Interface mutations in a minibinder for an archaeal Sm-like protein

The target is a putative snRNP Sm-like protein from Archaea.

Target sequence: MMDTQRPLDALGKSINTNVTVYLKDGKLVKGRLKAYDLHMNVALENAKIESDEEKEFPMLVVRGDNVLYVSL

Starting binder sequence: SEAEQRAAADYAIAVVERLEENGEVDPPQAATLIIEMFLALQGIEDPEELRRLPRVVARRVLRKHGLELPPEFDQ

All structures and binding effects described here are predicted by computation, and none has been measured.

Variant 1. The mutation p.Ile35Tyr replaces an isoleucine in the binder's second helix that rests against target Ala35, Tyr36, Asp37 and Asn41. With this mutation, the binder is expected to bind less tightly. No reliable bound arrangement emerges, perhaps because the long aromatic side chain cannot fit where isoleucine sits. The starting design remains the reference, the best design so far, on which the next variant is built.

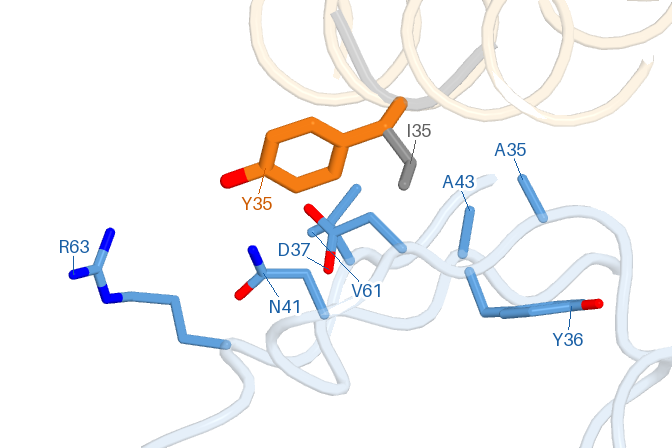
The p.Ile35Tyr site, with the old side chain gray, the new one orange, and target residues including Ala35, Tyr36, Asp37 and Asn41 blue. These views use one predicted model apiece and draw its polar contacts as dashes; the discussion ignores those that don't recur across predictions.

Variant 2. In the binder's first helix, p.Glu2Asn/p.Ala8Gln changes a glutamate that touches target Pro58 near target Glu56, and an alanine that grazes target Met59. Taken together, the mutations appear to favor predicted binding, and this variant becomes the reference. Asn2 keeps the Pro58 contact, while Gln8 still only brushes Met59. Relief of repulsion between the two glutamates is a plausible reason, although this comparison cannot separate the mutations.

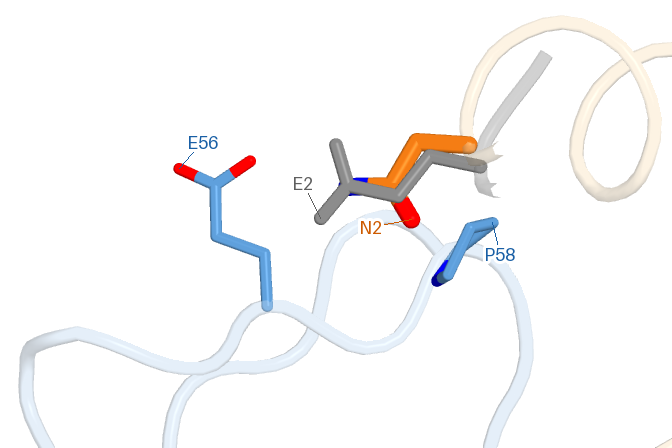
The binder's p.Glu2Asn mutation beside target Glu56 and Pro58.

Variant 3. The mutation p.Phe38Leu alters a second-helix residue whose ring lies across target Ala43, Met59 and Val61. Incorporating it is predicted to reduce affinity, so the reference stands. Leucine retains Met59 and Val61 but gives up Ala43, which binder Ile35 now reaches along with target Val42. Binder Gln5 and Ile13 lose target Pro58 and Lys34, respectively, and binder Asp10 no longer sits near the like charge of target Glu45. In this background, the lost packing may outweigh the gains.

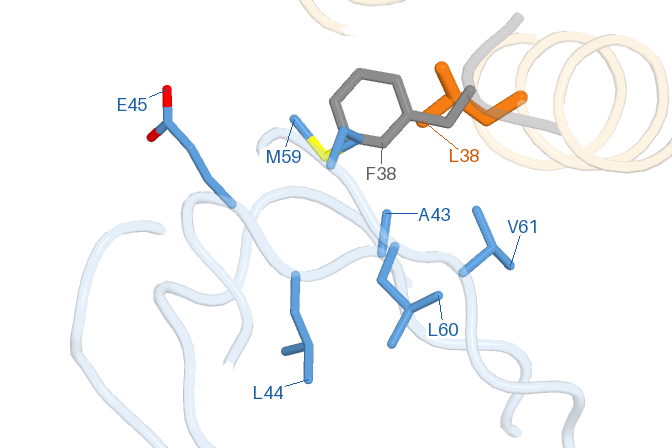
The p.Phe38Leu site with target residues including Ala43, Met59 and Val61.

Variant 4. The pair p.Gln8Leu/p.Gln42Met replaces two binder glutamines: Gln8 skims target Met59, and Gln42, in a loop, hydrogen-bonds to the backbone of target Val61. Relative to the reference, the pair greatly weakens the modelled association and is dropped. The binder cannot be placed with confidence. Methionine lacks the amide that pairs with the target backbone, a likely cost, though Leu8 may contribute.

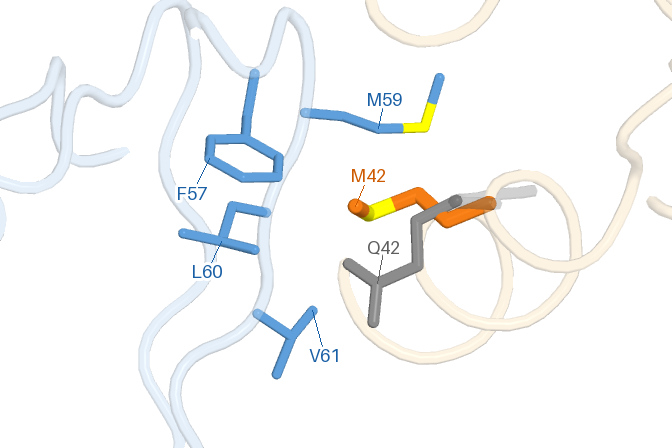
The p.Gln42Met site near target Met59, Leu60 and Val61, with the variant laid onto the earlier design's pose.

Variant 5. Both interface helices change in p.Ile13Asp/p.Phe38Ile. Binder Ile13 leans on target Lys34 and Glu45, and binder Phe38 covers target Ala43, Met59 and Val61. Applied to the reference, the pair yields a far looser predicted binder and is not kept. The bound geometry is uncertain. Aspartate could be repelled by Glu45, and isoleucine may cover the hydrophobic patch less well than the ring does.

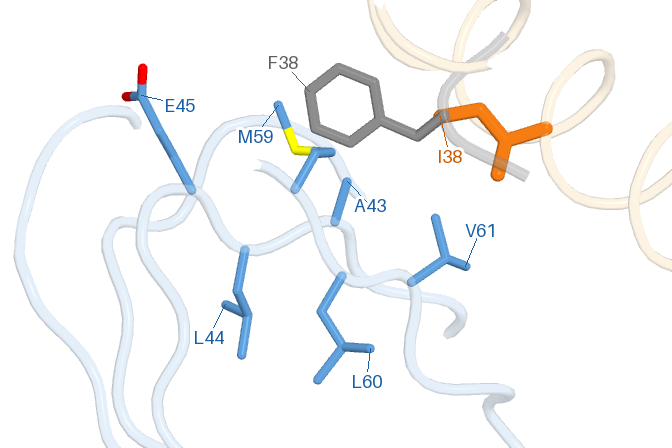
The binder's p.Phe38Ile mutation facing target Ala43, Met59 and Val61.

Variant 6. In p.Ile13Asp/p.Leu41Met, the same change beside target Lys34 and Glu45 accompanies replacement of a second-helix leucine that touches target Met59. The prediction is that these mutations probably leave the binder holding the target much less tightly, and the reference is unchanged. No dependable complex is available to inspect. Two large losses now share Asp13, which casts suspicion on it without isolating its effect.

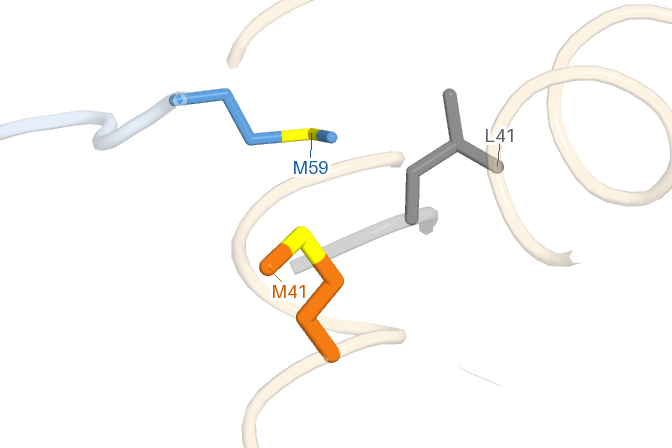
The p.Leu41Met site and target Met59, with the variant superimposed on the earlier design's pose.

Variant 7. The pair p.Ala9Lys/p.Ile35Leu alters a first-helix alanine set against target Met59 and the isoleucine that meets target Ala35, Tyr36, Asp37 and Asn41. With these mutations, the binder is expected to bind far less tightly, so neither is retained. Its position on the target is unresolved. A long, charged lysine may be hard to accommodate against methionine, and leucine, though the same size as isoleucine, branches at a different carbon and may fit poorly.

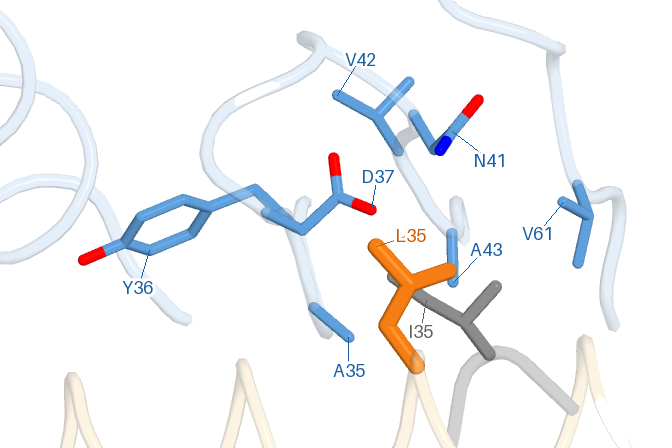
The p.Ile35Leu site among target residues including Ala35, Tyr36, Asp37 and Asn41.

Variant 8. The mutations p.Arg6Ser/p.Phe38Pro replace a first-helix arginine and the ring over target Ala43, Met59 and Val61. The arginine hydrogen-bonds to target Asn46, touches target Pro58 and lies near target Arg32, a like charge. Together, they appear to disfavor predicted binding strongly and are set aside. No convincing bound structure results. Serine is probably too short to preserve the arginine's contacts, while proline lacks a backbone amide hydrogen and may distort the second helix.

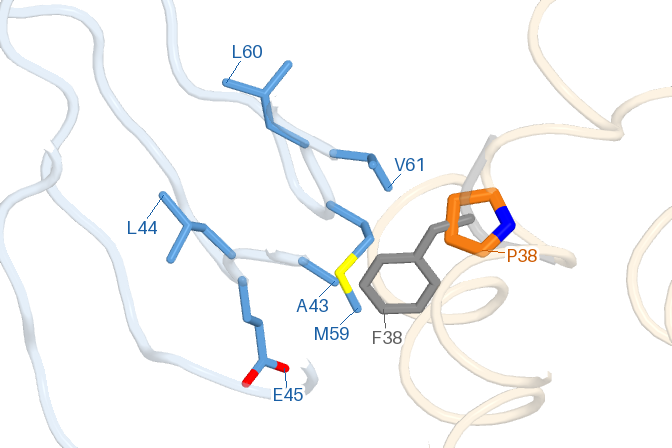
The binder's p.Phe38Pro mutation opposite target Ala43, Met59 and Val61.

Variant 9. Within the second helix, p.Ala31Gly/p.Phe38Leu changes an alanine that grazes target Ala35 and Tyr36, and the phenylalanine on target Ala43, Met59 and Val61. Incorporating both is predicted to boost affinity, making this the reference. Gly31 remains marginal to the interface, binder Leu38 touches Met59 and Val61, and binder Ile35 adds target Val42 and Ala43. Binder Gln5, Ile13 and Leu41 lose their packing against target Pro58, Glu45 and Met59, respectively. Only Gly31 distinguishes this sequence from variant 3, so it makes the difference when leucine is present. Removing a methyl group might let the helix settle better, but the contacts do not establish why.

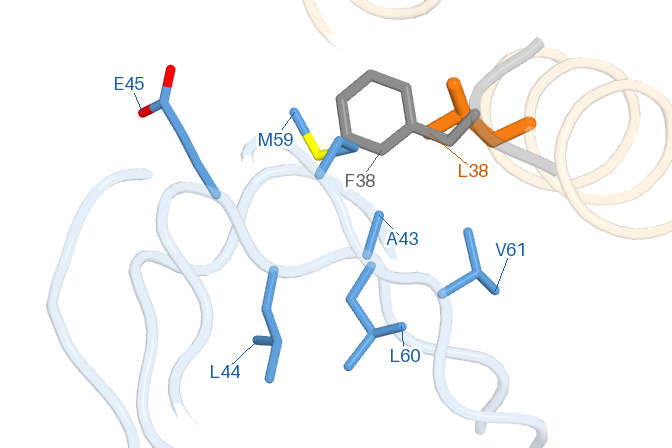
The p.Phe38Leu mutation of this pair, with target Ala43, Met59 and Val61.

Variant 10. The pair p.Asn2Leu/p.Leu38Ile changes the binder's asparagine on target Pro58 and its leucine on target Met59 and Val61. Compared with the reference, it sharply weakens the computed association and is discarded. Both new residues keep those partners, although binder Ile35 loses target Asp37. So small a difference hardly explains the drop; isoleucine's branching close to the backbone may disturb how the helix sits.

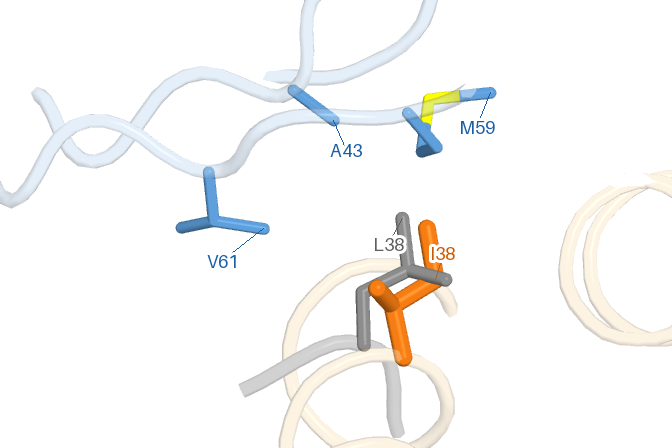
The binder's p.Leu38Ile mutation with target Ala43, Met59 and Val61.

Variant 11. The mutations p.Arg6Pro/p.Leu39Pro fall one in each interface helix. Binder Arg6 now forms a salt bridge with target Glu45 and lies against target Pro58, while binder Leu39 contacts target Val61. Applied to this binder, they yield a much looser modelled interaction, and the reference holds. No trustworthy placement is found. The prolines probably disrupt both helices, in addition to removing the salt bridge.

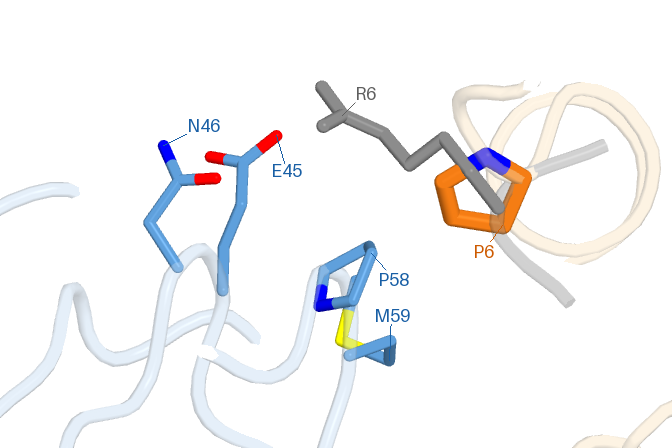
The p.Arg6Pro site beside target Glu45, Asn46, Pro58 and Met59.

Variant 12. Near the binder's amino terminus, p.Asn2Ile/p.Gln5Met replaces an asparagine that rests on target Pro58 and a glutamine that scarcely reaches it. The pair probably leaves the binder less tightly bound, according to the prediction, and is not carried forward. Both Ile2 and Met5 sit against Pro58, so the contacts do not account for the loss. More hydrophobic contact at this target loop need not mean better predicted binding.

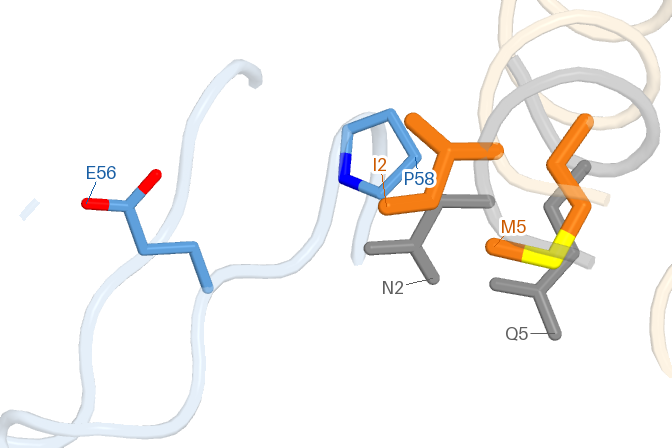
The p.Asn2Ile/p.Gln5Met pair near target Glu56 and Pro58.

Variant 13. The pair p.Asn2Met/p.Ile13Gly changes first-helix residues touching target Pro58 and Lys34, respectively. With both mutations, the binder is expected to bind much less tightly, leaving the reference in place. The complex is too uncertain for contacts to be assigned. Glycine removes the side chain that meets Lys34 and tends to destabilize helices, but a contribution from Met2 cannot be excluded.

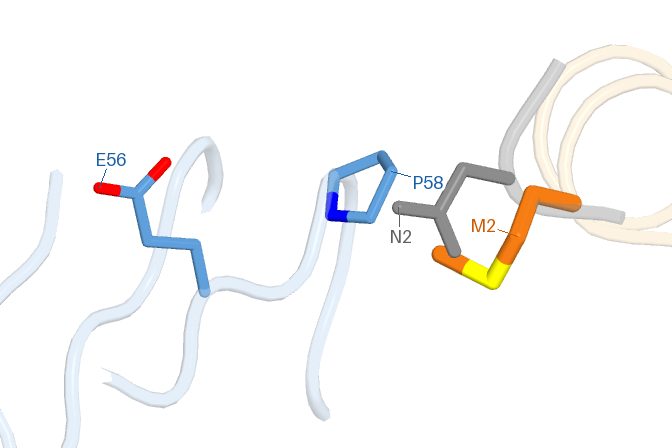
The binder's p.Asn2Met mutation alongside target Glu56 and Pro58.

Variant 14. In p.Asn2Leu/p.Leu39Tyr, the outgoing asparagine contacts target Pro58 and the outgoing leucine contacts target Val61. Taken as a pair, the mutations appear to disfavor computed binding and are not adopted. Leu2 stays on Pro58, while Tyr39 keeps Val61 and adds packing and a hydrogen bond with target Asn41. These gains leave the result unexplained. Accommodating the ring may carry a cost, or a hydrophobic residue may suit position 2 poorly.

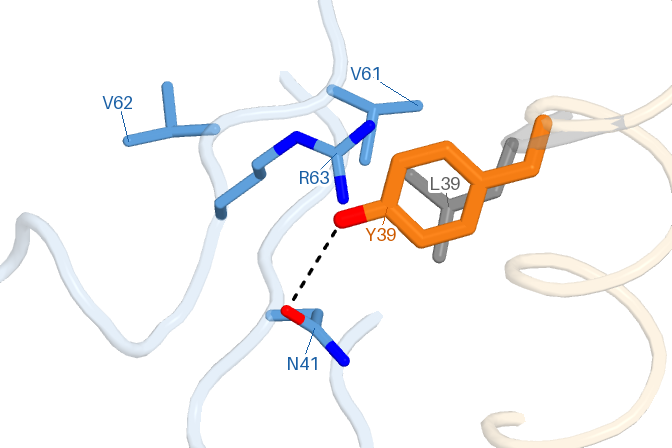
The p.Leu39Tyr site with target Asn41, Val61, Val62 and Arg63.

Variant 15. The second-helix mutations p.Pro28Gln/p.Leu39Ala replace a proline with no consistent target partner and the leucine against target Val61. Incorporating them is predicted to raise affinity, and this variant becomes the reference. Gln28 reaches Leu38 in a target loop, whereas Ala39 only brushes Val61. The added contact, a more regular helix without proline, or reduced crowding at position 39 could each contribute.

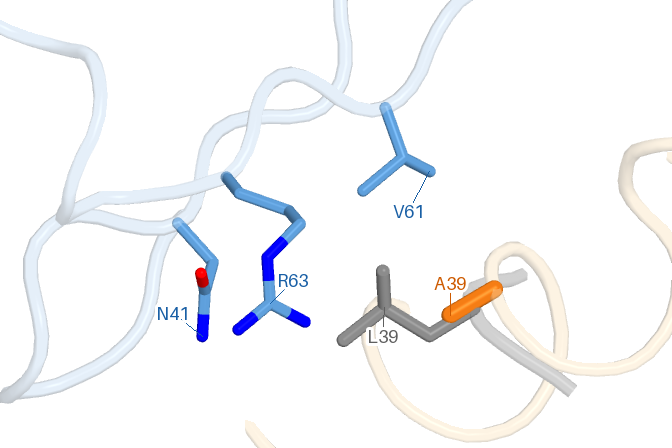
The binder's p.Leu39Ala mutation near target Asn41, Val61 and Arg63.

Variant 16. The mutation p.Gln8Ala returns a first-helix position to its starting residue, replacing a glutamine that has no persistent target contact in the reference. Relative to that design, it strengthens the modelled association and is carried forward as the new reference. Alanine makes no lasting contact either, so its strong preference for helices is a possible explanation. This also hints that p.Glu2Asn drives the gain in variant 2, though the background differs.

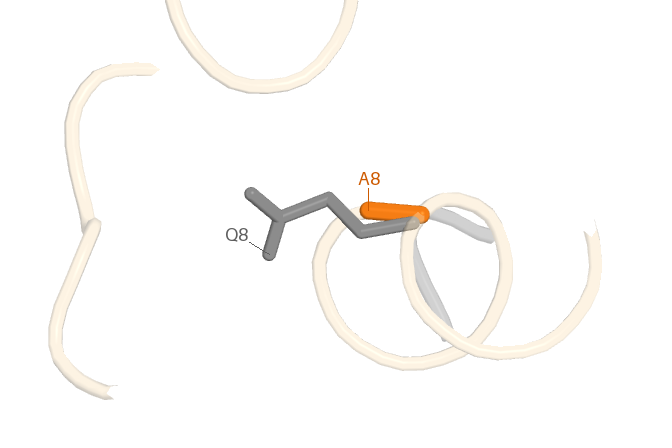
The p.Gln8Ala site, with no target residue close enough to be drawn.

Variant 17. The pair p.Gln5Arg/p.Arg6Val changes neighbors in the first helix. Binder Gln5 grazes target Pro58, while binder Arg6 lies against target Glu45 and Pro58, forms a salt bridge with Glu45 and hydrogen-bonds to target Asn46. Applied to the reference, the pair yields a looser predicted binder and is dropped. Arg5 finds no stable partner and Val6 keeps only Pro58, so the lost polar interactions are the likely cost.

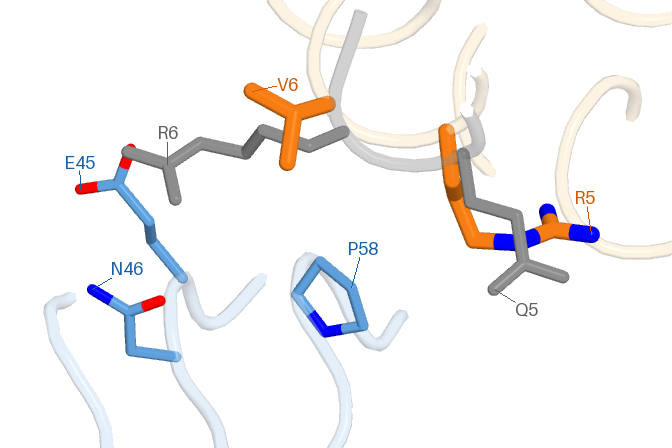
The p.Gln5Arg/p.Arg6Val pair with target Glu45, Asn46 and Pro58.

Variant 18. The single mutation p.Arg6Val replaces the same arginine that engages target Glu45, Asn46 and Pro58. In the prediction, it probably leaves the binder far less tightly bound, and the reference stays. Valine touches Pro58 but can form neither the salt bridge nor the side-chain hydrogen bond, which supports their importance. The smaller loss in variant 17 suggests that Arg5 partly compensates, perhaps by keeping a positive charge near acidic target residues.

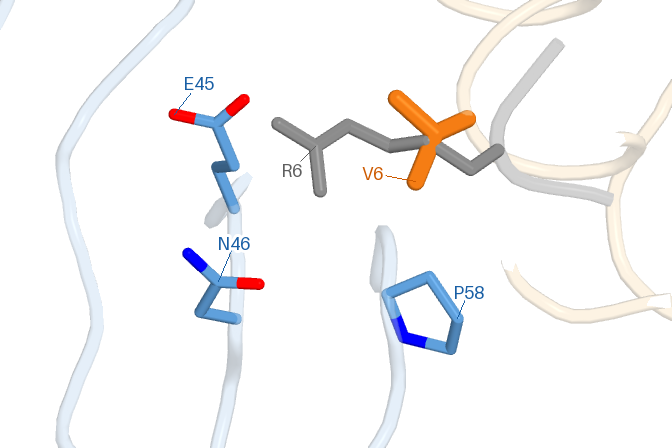
The binder's p.Arg6Val mutation facing target Glu45, Asn46 and Pro58.

The best design overall is variant 16, which carries p.Glu2Asn/p.Pro28Gln/p.Ala31Gly/p.Phe38Leu/p.Leu39Ala relative to the start. It ranks far above the starting design in predicted binding, and its interface is modelled with confidence.

Final binder sequence: SNAEQRAAADYAIAVVERLEENGEVDPQQAGTLIIEMLAALQGIEDPEELRRLPRVVARRVLRKHGLELPPEFDQ

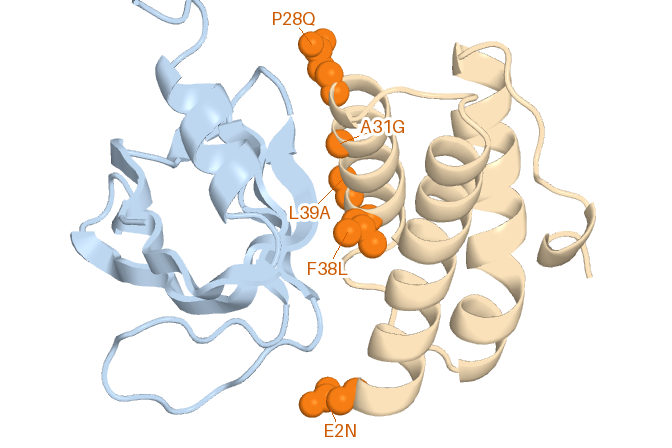
The whole final complex, with the target pale blue, the binder pale orange and the side chains that differ from the start shown as orange spheres.

Against this target, the predictions favor a closely fitted hydrophobic center on the strands, with polar anchors around it. In the binder's second helix, Ile34 meets target Ala35, and Ile35 spans target Ala35 to Asp37 and Asn41 to Ala43. Position 38 calls for a hydrophobic side chain against target Met59, with leucine preferred to phenylalanine only when accompanied by Gly31. Gln28, which reaches target Leu38, is favored together with a small alanine at binder position 39.

In the first helix, the clearest preference is for Arg6, whose length and charge serve target Glu45 and Asn46. The favored design also has a neutral, polar Asn2 by target Pro58, alanine at position 8, a small Ala9 against target Met59 and a nonpolar Ile13 on target Lys34. In the binder loop, Gln42 supplies an amide for the backbone of target Val61.

The predictions argue most directly against tyrosine at binder position 35 and valine at 6. With less certainty, because these mutations come in pairs, they also discourage proline at 6, 38 or 39, aspartate or glycine at 13, lysine at 9, leucine at 35, isoleucine at 38, tyrosine at 39, methionine at 42, and acidic or hydrophobic residues at 2.